The surface this antibody Fv covers is mostly helical, with a short loop between two of its helices, and it mixes hydrophobic side chains with charged ones. It belongs to a LuxR family transcriptional regulator from a Nitrospirota bacterium.

The target sequence is: MTARRPGKVKHTAHAADMKHARRVTPRLTPRERQVLSLVAHGYTSRQIGEKLGISPRTAETHRVNIGRRLGIRNVAQMVRYAIENKL

The starting antibody is: VH: QVQLQQSGPRLVRPSQTLSLTCAISGDSVNRDKAFWSWIRQSPSRGLEWLGRTFWVLQWFNDYAVSVKSRITVNPDTSRNQFTLQLNSVTPEDTALYYCARSVSRPGGYRKGLDYWGQGTLVTVSS VL: QSALTQPASVSGSPGQSITISCTGTSSNIGYNDLVSWYQQHPDKAPKVLLYEVSKRPSGVSSRFSGSKSGNTASLTISGLQAEDQADYHCSSYDSSDQLVFGGGTKLTVL

Here is the predicted structure of the unmutated complex.
Amino acid sequence: MTARRPGKVKHTAHAADMKHARRVTPRLTPRERQVLSLVAHGYTSRQIGEKLGISPRTAETHRVNIGRRLGIRNVAQMVRYAIENKL
Amino acid sequence: QVQLQQSGPRLVRPSQTLSLTCAISGDSVNRDKAFWSWIRQSPSRGLEWLGRTFWVLQWFNDYAVSVKSRITVNPDTSRNQFTLQLNSVTPEDTALYYCARSVSRPGGYRKGLDYWGQGTLVTVSS
Amino acid sequence: QSALTQPASVSGSPGQSITISCTGTSSNIGYNDLVSWYQQHPDKAPKVLLYEVSKRPSGVSSRFSGSKSGNTASLTISGLQAEDQADYHCSSYDSSDQLVFGGGTKLTVL
Repeated sequence: MTARRPGKVKHTAHAADMKHARRVTPRLTPRERQVLSLVAHGYTSRQIGEKLGISPRTAETHRVNIGRRLGIRNVAQMVRYAIENKL
Repeated sequence: QVQLQQSGPRLVRPSQTLSLTCAISGDSVNRDKAFWSWIRQSPSRGLEWLGRTFWVLQWFNDYAVSVKSRITVNPDTSRNQFTLQLNSVTPEDTALYYCARSVSRPGGYRKGLDYWGQGTLVTVSS
Repeated sequence: QSALTQPASVSGSPGQSITISCTGTSSNIGYNDLVSWYQQHPDKAPKVLLYEVSKRPSGVSSRFSGSKSGNTASLTISGLQAEDQADYHCSSYDSSDQLVFGGGTKLTVL
């Protein structure tokens, strides 16, 4: 996948959380989509910072903002969301 | 030693697509932690970053807000190069175009644009 | 126009020190330490002089030094030489990870 391809994959860890996440499917910024993809691959904020060329603090801020925008509280929900949106 | 060699047409008509290629030697376009950018320079706007492509488990792109609706930067691993496509050009897109590399460092830092192509003056006119 | 403000020109005599400023906002220069400086001779591509405010790549003279205070970054060139006559550009990554440049400074060595 070239970067920025949108898409969906159906995997659900928690039906209520999936419903809330999809109901709030706000437009993530391009950087937030990249961060979410890397979170889904198991990277820490430090590693995400290294990979994206941003500070770990900035990467953590993006993770917090992603969680707030999508109503997601943990990594499993982020992984499910990323798979469902082909990130 | 890393070298970036640019190629592409120097004259483009308004409304057409500007396309440039940056061929890489001494490095790989899919090298971990490398960012491959296009920058342009004009007397009125100075240096202006346009966008970049980079590989982290998948290809990512970042684009400047001013051109994000018209730009695509594509890597090509088989030819070890990356391209700029800028759609719907106007005379305001006339500029000297550069490709350049930067490399990230531990802690999320970067070494700046450490290698640049030779530059391609692209004129957009009828 | 440019996101970062630099003086249009500065001048100095051989052997002197000069400083070029680069002023932005809390959203770019003040946001992080991803500030770089580039030297550009006529008809040449820019060449990185400093990155991360003050770090020099291998092969760059220690006569080039950098600092930052608040929203202003500075490039200092000591022991000015004729070869330093060039354009100088600063850059910063802003809070949206956009790479932005200053308008450039023409250094004349008298």

Nothing here is measured: structures and binding effects alike are a model's predictions. Numbering is sequential along each chain, without an antibody scheme. Each round mutates the parent sequence, the best design so far, and is judged against it.

Round 1 combines heavy-chain F35Q and G108S. F35, in CDR-H1, rests against target L52, while G108, in CDR-H3, skims the target around E50 and I54. The predicted outcome for engagement of the target is a large loss. The variant cannot be placed reliably, though polar glutamine is plausibly a poor partner for a leucine.

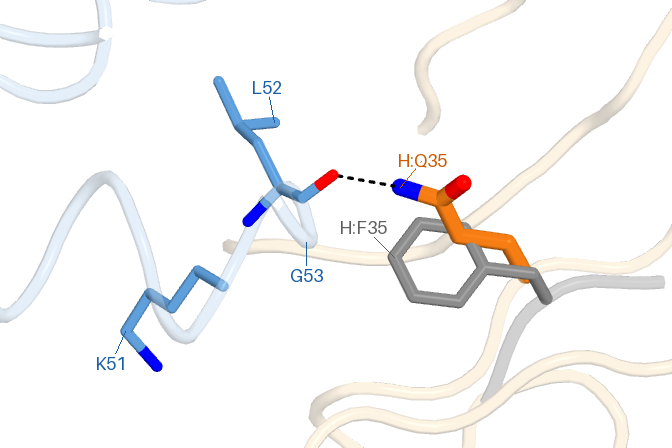
Heavy-chain F35Q beside target K51, L52 and G53, with the old side chain gray, the new one orange and target residues blue. In every panel, a dashed line is a polar contact in that particular model; the discussion ignores those that don't recur across predictions.

Round 2 changes the same two contacts with heavy-chain F35Y and G108D. The modelled grip loosens sharply, again without a dependable pose. Tyrosine keeps the ring but adds a hydroxyl that may be costly to bury, and aspartate may repel target E50. Either could be responsible.

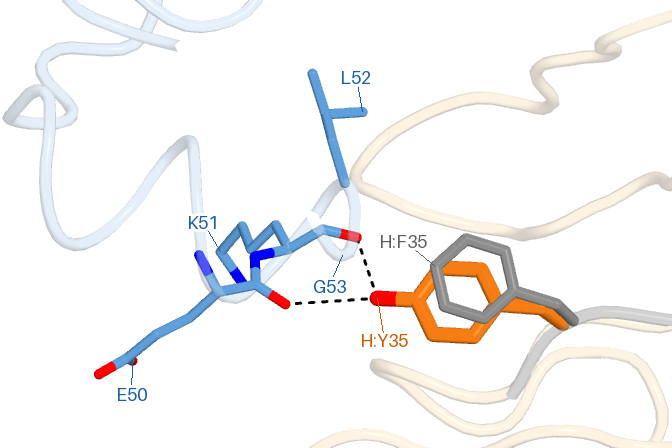
Heavy-chain F35Y with target E50, K51, L52 and G53.

Round 3 makes heavy-chain N61E and P106K. N61, in CDR-H2, hydrogen-bonds through its backbone to target Q34, and P106, in CDR-H3, grazes target E50. This variant is predicted to bind about as well as the parent sequence and is not kept. Both contacts persist, the first presumably because a backbone bond asks little of the side chain.

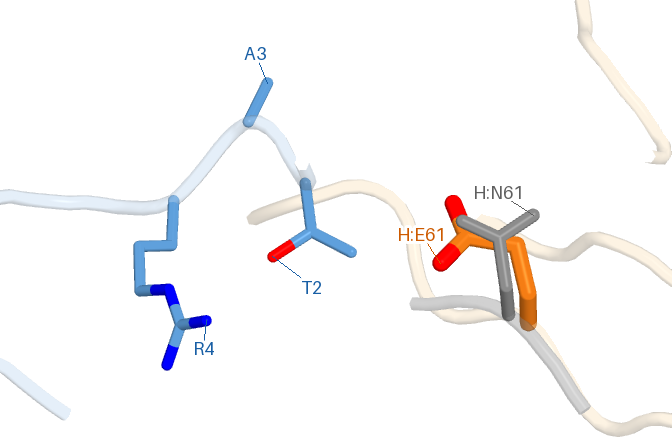
Heavy-chain N61E with target T2, A3 and R4.

Round 4 pairs heavy-chain F35W and F60R. Both phenylalanines touch target L52, and F60, in CDR-H2, also lies against target Q34 and L38. By prediction, the variant binds less tightly than the parent sequence. No trustworthy pose emerges, but tryptophan may be too bulky, or arginine's charge unwelcome beside two leucines.

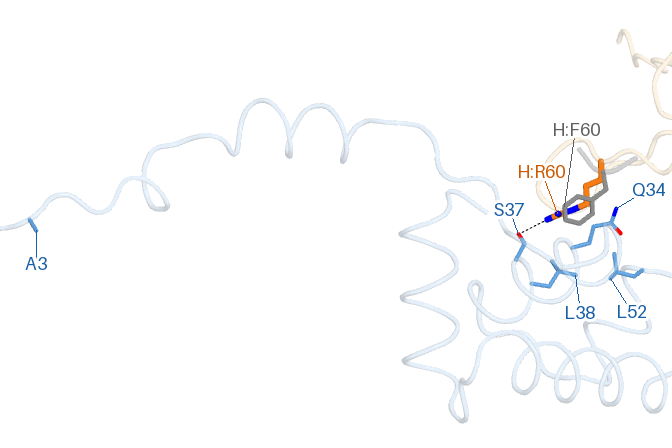
Heavy-chain F60R with target Q34, S37, L38 and L52.

Round 5 introduces heavy-chain K33N and N61W. K33, in CDR-H1, brushes target E50, and N61 makes its backbone bond to target Q34. With these mutations, the antibody appears in the model to bind about as tightly, so the parent sequence stands. The pose shifts and heavy-chain F60 leaves target L52, while N33 lightly touches target E50 and K51. W61 keeps the backbone bond, again suggesting a permissive position.

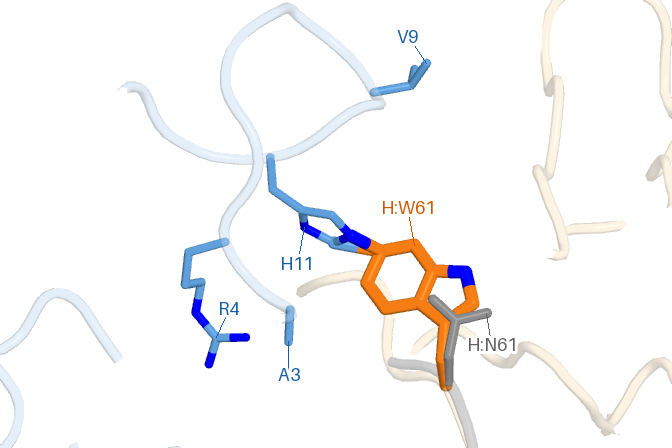
Heavy-chain N61W with target A3, R4, V9 and H11.

Round 6 tests heavy-chain V56L and P106N. V56, in CDR-H2, nestles against target L38 and K51, and P106 is at the fringe of target E50. The prediction is greatly reduced binding, with no reliable pose. Leucine may fit poorly in valine's space, or losing proline may relax a useful loop shape.

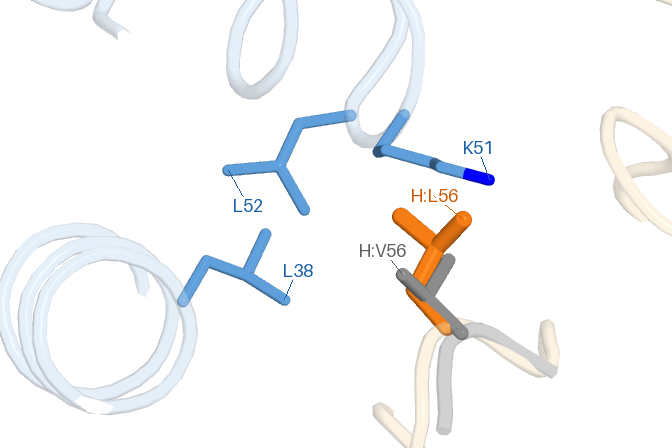
Heavy-chain V56L, laid onto the parent's pose, with target L38, K51 and L52.

Round 7 makes heavy-chain F54D and L57R in CDR-H2. F54 contacts target L52, and L57 lies against target H41 and Y43. The computed outcome is a large loss of engagement. The complex cannot be modelled with confidence, but both mutations put charge where nonpolar side chains sat, which probably costs packing and carries a desolvation penalty.

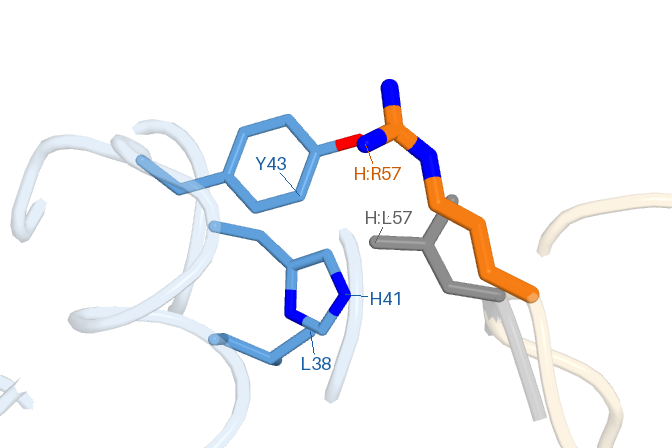
Heavy-chain L57R, laid onto the parent's pose, with target L38, H41 and Y43.

Round 8 joins heavy-chain V56I to light-chain L34A. The valine touches target L38 and K51, whereas the CDR-L1 leucine has no lasting contact. The predicted grip neither tightens nor loosens appreciably, and the starting design remains the parent sequence. I56 additionally reaches target L52, but heavy-chain F60 loses target L38 and L52, and heavy-chain N61 loses its backbone bond. The gain and losses may cancel.

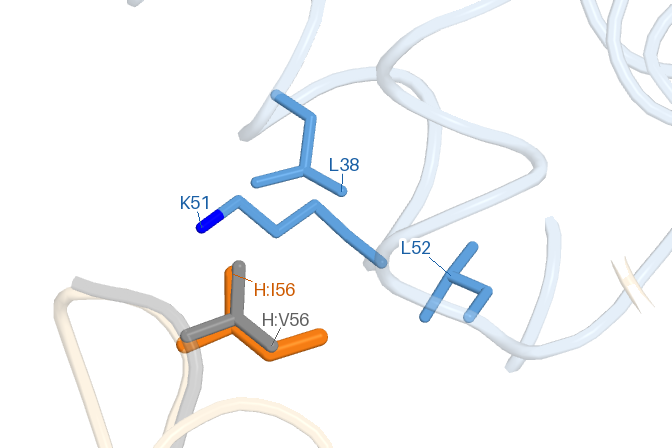
Heavy-chain V56I with target L38, K51 and L52.

Round 9 combines heavy-chain F60I and light-chain Y93Q. F60 spans target Q34, L38 and L52, while Y93, in CDR-L3, has no consistent partner. This variant is predicted to bind far better and becomes the parent sequence. I60 touches only target Q34, but Q93 and heavy-chain R52 both gain hydrogen bonds to the backbone of target G53. Heavy-chain L57 trades target Y43 for L38, and the backbone of heavy-chain G107 bonds to target E50, while heavy-chain Q58 and N61 lose their bonds. A better hold on the target's loop may explain the gain, though neither mutation can be credited alone.

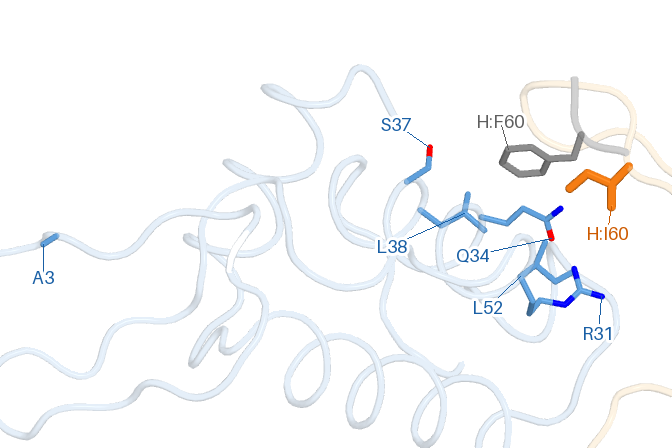
Heavy-chain F60I with target R31, Q34, S37, L38 and L52.

Round 10 makes heavy-chain R52L and light-chain Y31N. R52, in CDR-H2, bonds to the backbone of target L52 and G53 but sits near the like charge of target R31. Y31, in CDR-L1, engages target R57, T58 and T61. The variant is expected to bind far less tightly than the parent sequence. Neither new residue holds a contact, the pose shifts, and light-chain packing on target S55 is lost. Any relief of repulsion seems outweighed by the missing bonds and packing.

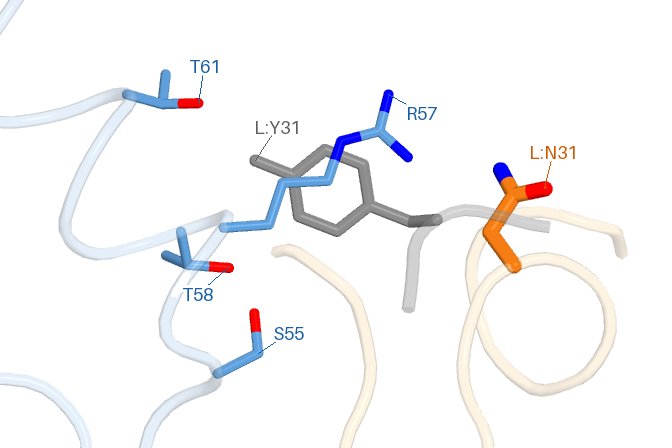
Light-chain Y31N with target S55, R57, T58 and T61.

Round 11 pairs heavy-chain F54W and R105S. F54 leans on target L52, and R105, in CDR-H3, scarcely reaches target E50. With these mutations, modelled binding is weaker. W54 keeps the contact and bonds to the backbone of target K51, and heavy-chain Y109 gains target S55. However, heavy-chain R52 loses both bonds to the target backbone, and heavy-chain F35 loses target K51. The larger ring may displace its neighbours.

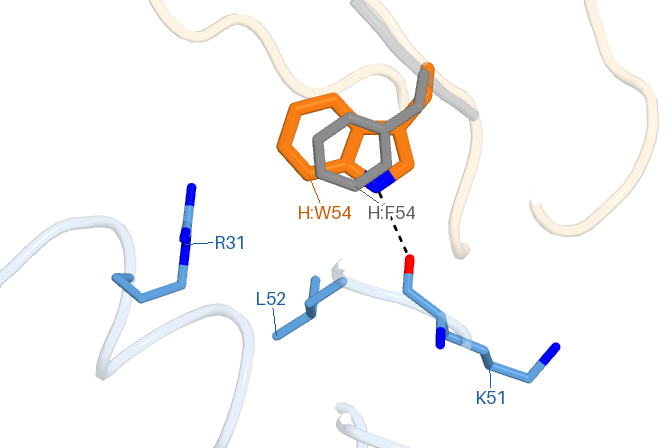
Heavy-chain F54W with target R31, K51 and L52.

Round 12 tests heavy-chain K33Y and light-chain D97T. In this parent sequence K33 forms a salt bridge with target E50, while D97, in CDR-L3, forms one with target R31 and touches target I54. The prediction is much reduced binding. Y33 lies against target E50 and K51, and T97 keeps I54, but both bridges vanish, as does that between heavy-chain D32 and target K51. Extra light-chain packing around target I54 apparently cannot replace the paired charges.

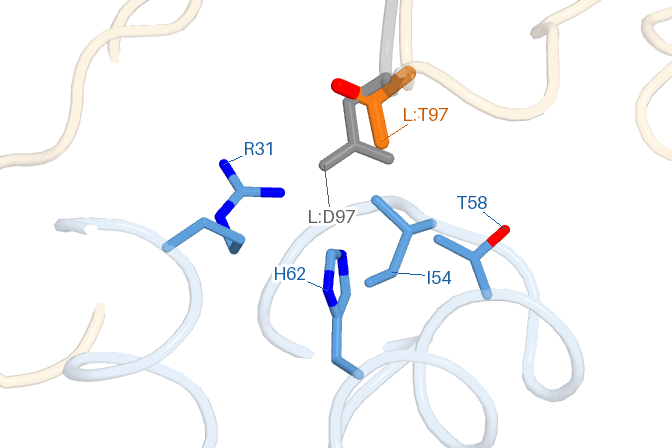
Light-chain D97T with target R31, I54, T58 and H62.

Round 13 repeats heavy-chain F54W, beside target L52, with light-chain G30A, where the CDR-L1 glycine grazes target R57. The predicted outcome for engagement is a loss. A30 makes no stable contact, and W54 again gains its bond to target K51 while heavy-chain R52 and F35 lose the same contacts as in round 11. That recurrence with a different companion points to tryptophan as the likely cause.

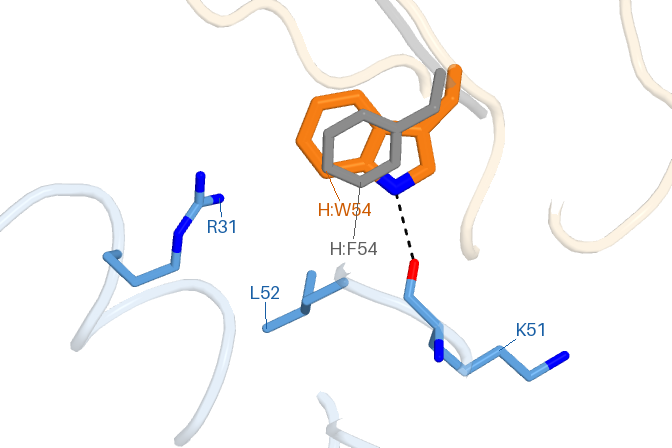
Heavy-chain F54W beside target R31, K51 and L52.

Round 14 makes heavy-chain G108S and R110N in CDR-H3. G108 skims target R46, G49, E50, I54 and P56, and R110 bonds to the backbone of target G53. The computed grip tightens, and both mutations are carried forward. The new residues hardly touch the target, but heavy-chain Y109, between them, now settles against target R46, G49 and E50. The benefit is probably indirect, through the loop's shape. G108S also featured in round 1, which casts suspicion on F35Q there, although the parent sequences differ.

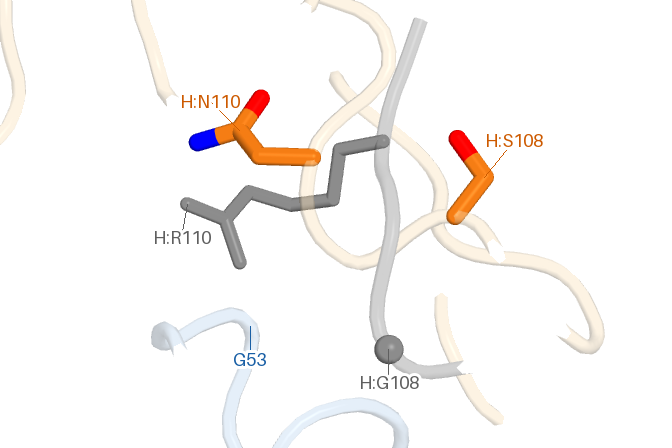
Heavy-chain G108S and R110N near target G53, with the previous antibody laid onto the new pose.

Round 15 combines heavy-chain R105G and L113F, both in CDR-H3. R105 only brushes target E50, and L113 has no persistent contact. This variant is predicted to bind better and becomes the parent sequence. Neither new residue adds a contact, and light-chain Q93 loses its packing against target I54, so the contacts do not explain the gain.

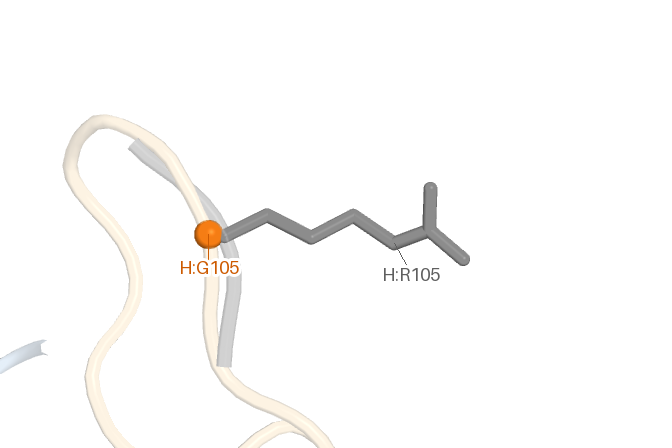
Heavy-chain R105G, with no target residue close enough to be drawn.

The best design overall carries heavy-chain F60I, R105G, G108S, R110N and L113F with light-chain Y93Q. It is predicted to bind far better than the start, through a confidently modelled interface.

Its sequence is: VH: QVQLQQSGPRLVRPSQTLSLTCAISGDSVNRDKAFWSWIRQSPSRGLEWLGRTFWVLQWINDYAVSVKSRITVNPDTSRNQFTLQLNSVTPEDTALYYCARSVSGPGSYNKGFDYWGQGTLVTVSS VL: QSALTQPASVSGSPGQSITISCTGTSSNIGYNDLVSWYQQHPDKAPKVLLYEVSKRPSGVSSRFSGSKSGNTASLTISGLQAEDQADYHCSSQDSSDQLVFGGGTKLTVL

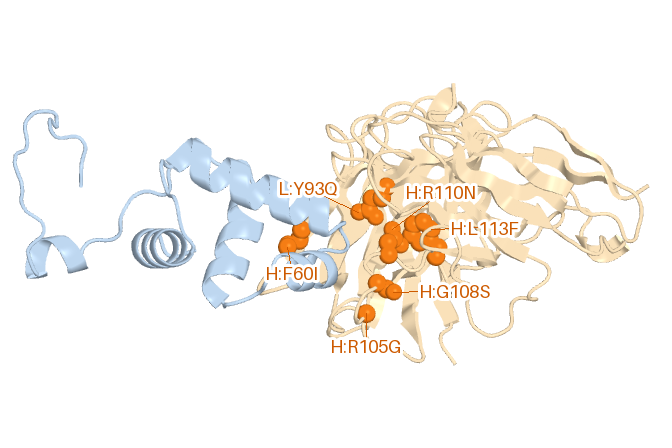
The final complex, with the target pale blue, the antibody pale orange and side chains that differ from the start as orange spheres.

The predictions favor a closely fitted nonpolar cover over target L38, K51 and L52. Heavy-chain F35, F54, V56 and L57 supply it, with isoleucine tolerated at 56 and I60 alongside on target Q34. They also favor hydrogen-bond donors for the backbone around target G53, namely heavy-chain R52 and light-chain Q93. Tyrosines extend the interface, heavy-chain Y109 over target R46, G49, E50 and P56, and light-chain Y31 on target R57. Complementary charges complete it: heavy-chain D32 faces target K51, heavy-chain K33 faces target E50, and heavy-chain D62 and light-chain D97 face target R31.

Because the mutations come in pairs, the cautions are inferences. The predictions disfavor polar, charged or oversized replacements in the nonpolar cover, and the exchange of salt bridges or bonds to the target's loop for extra packing. They leave room for change at heavy-chain 61 and in CDR-H3, where the favored designs have smaller, uncharged residues in place of the arginines at heavy-chain 105 and 110.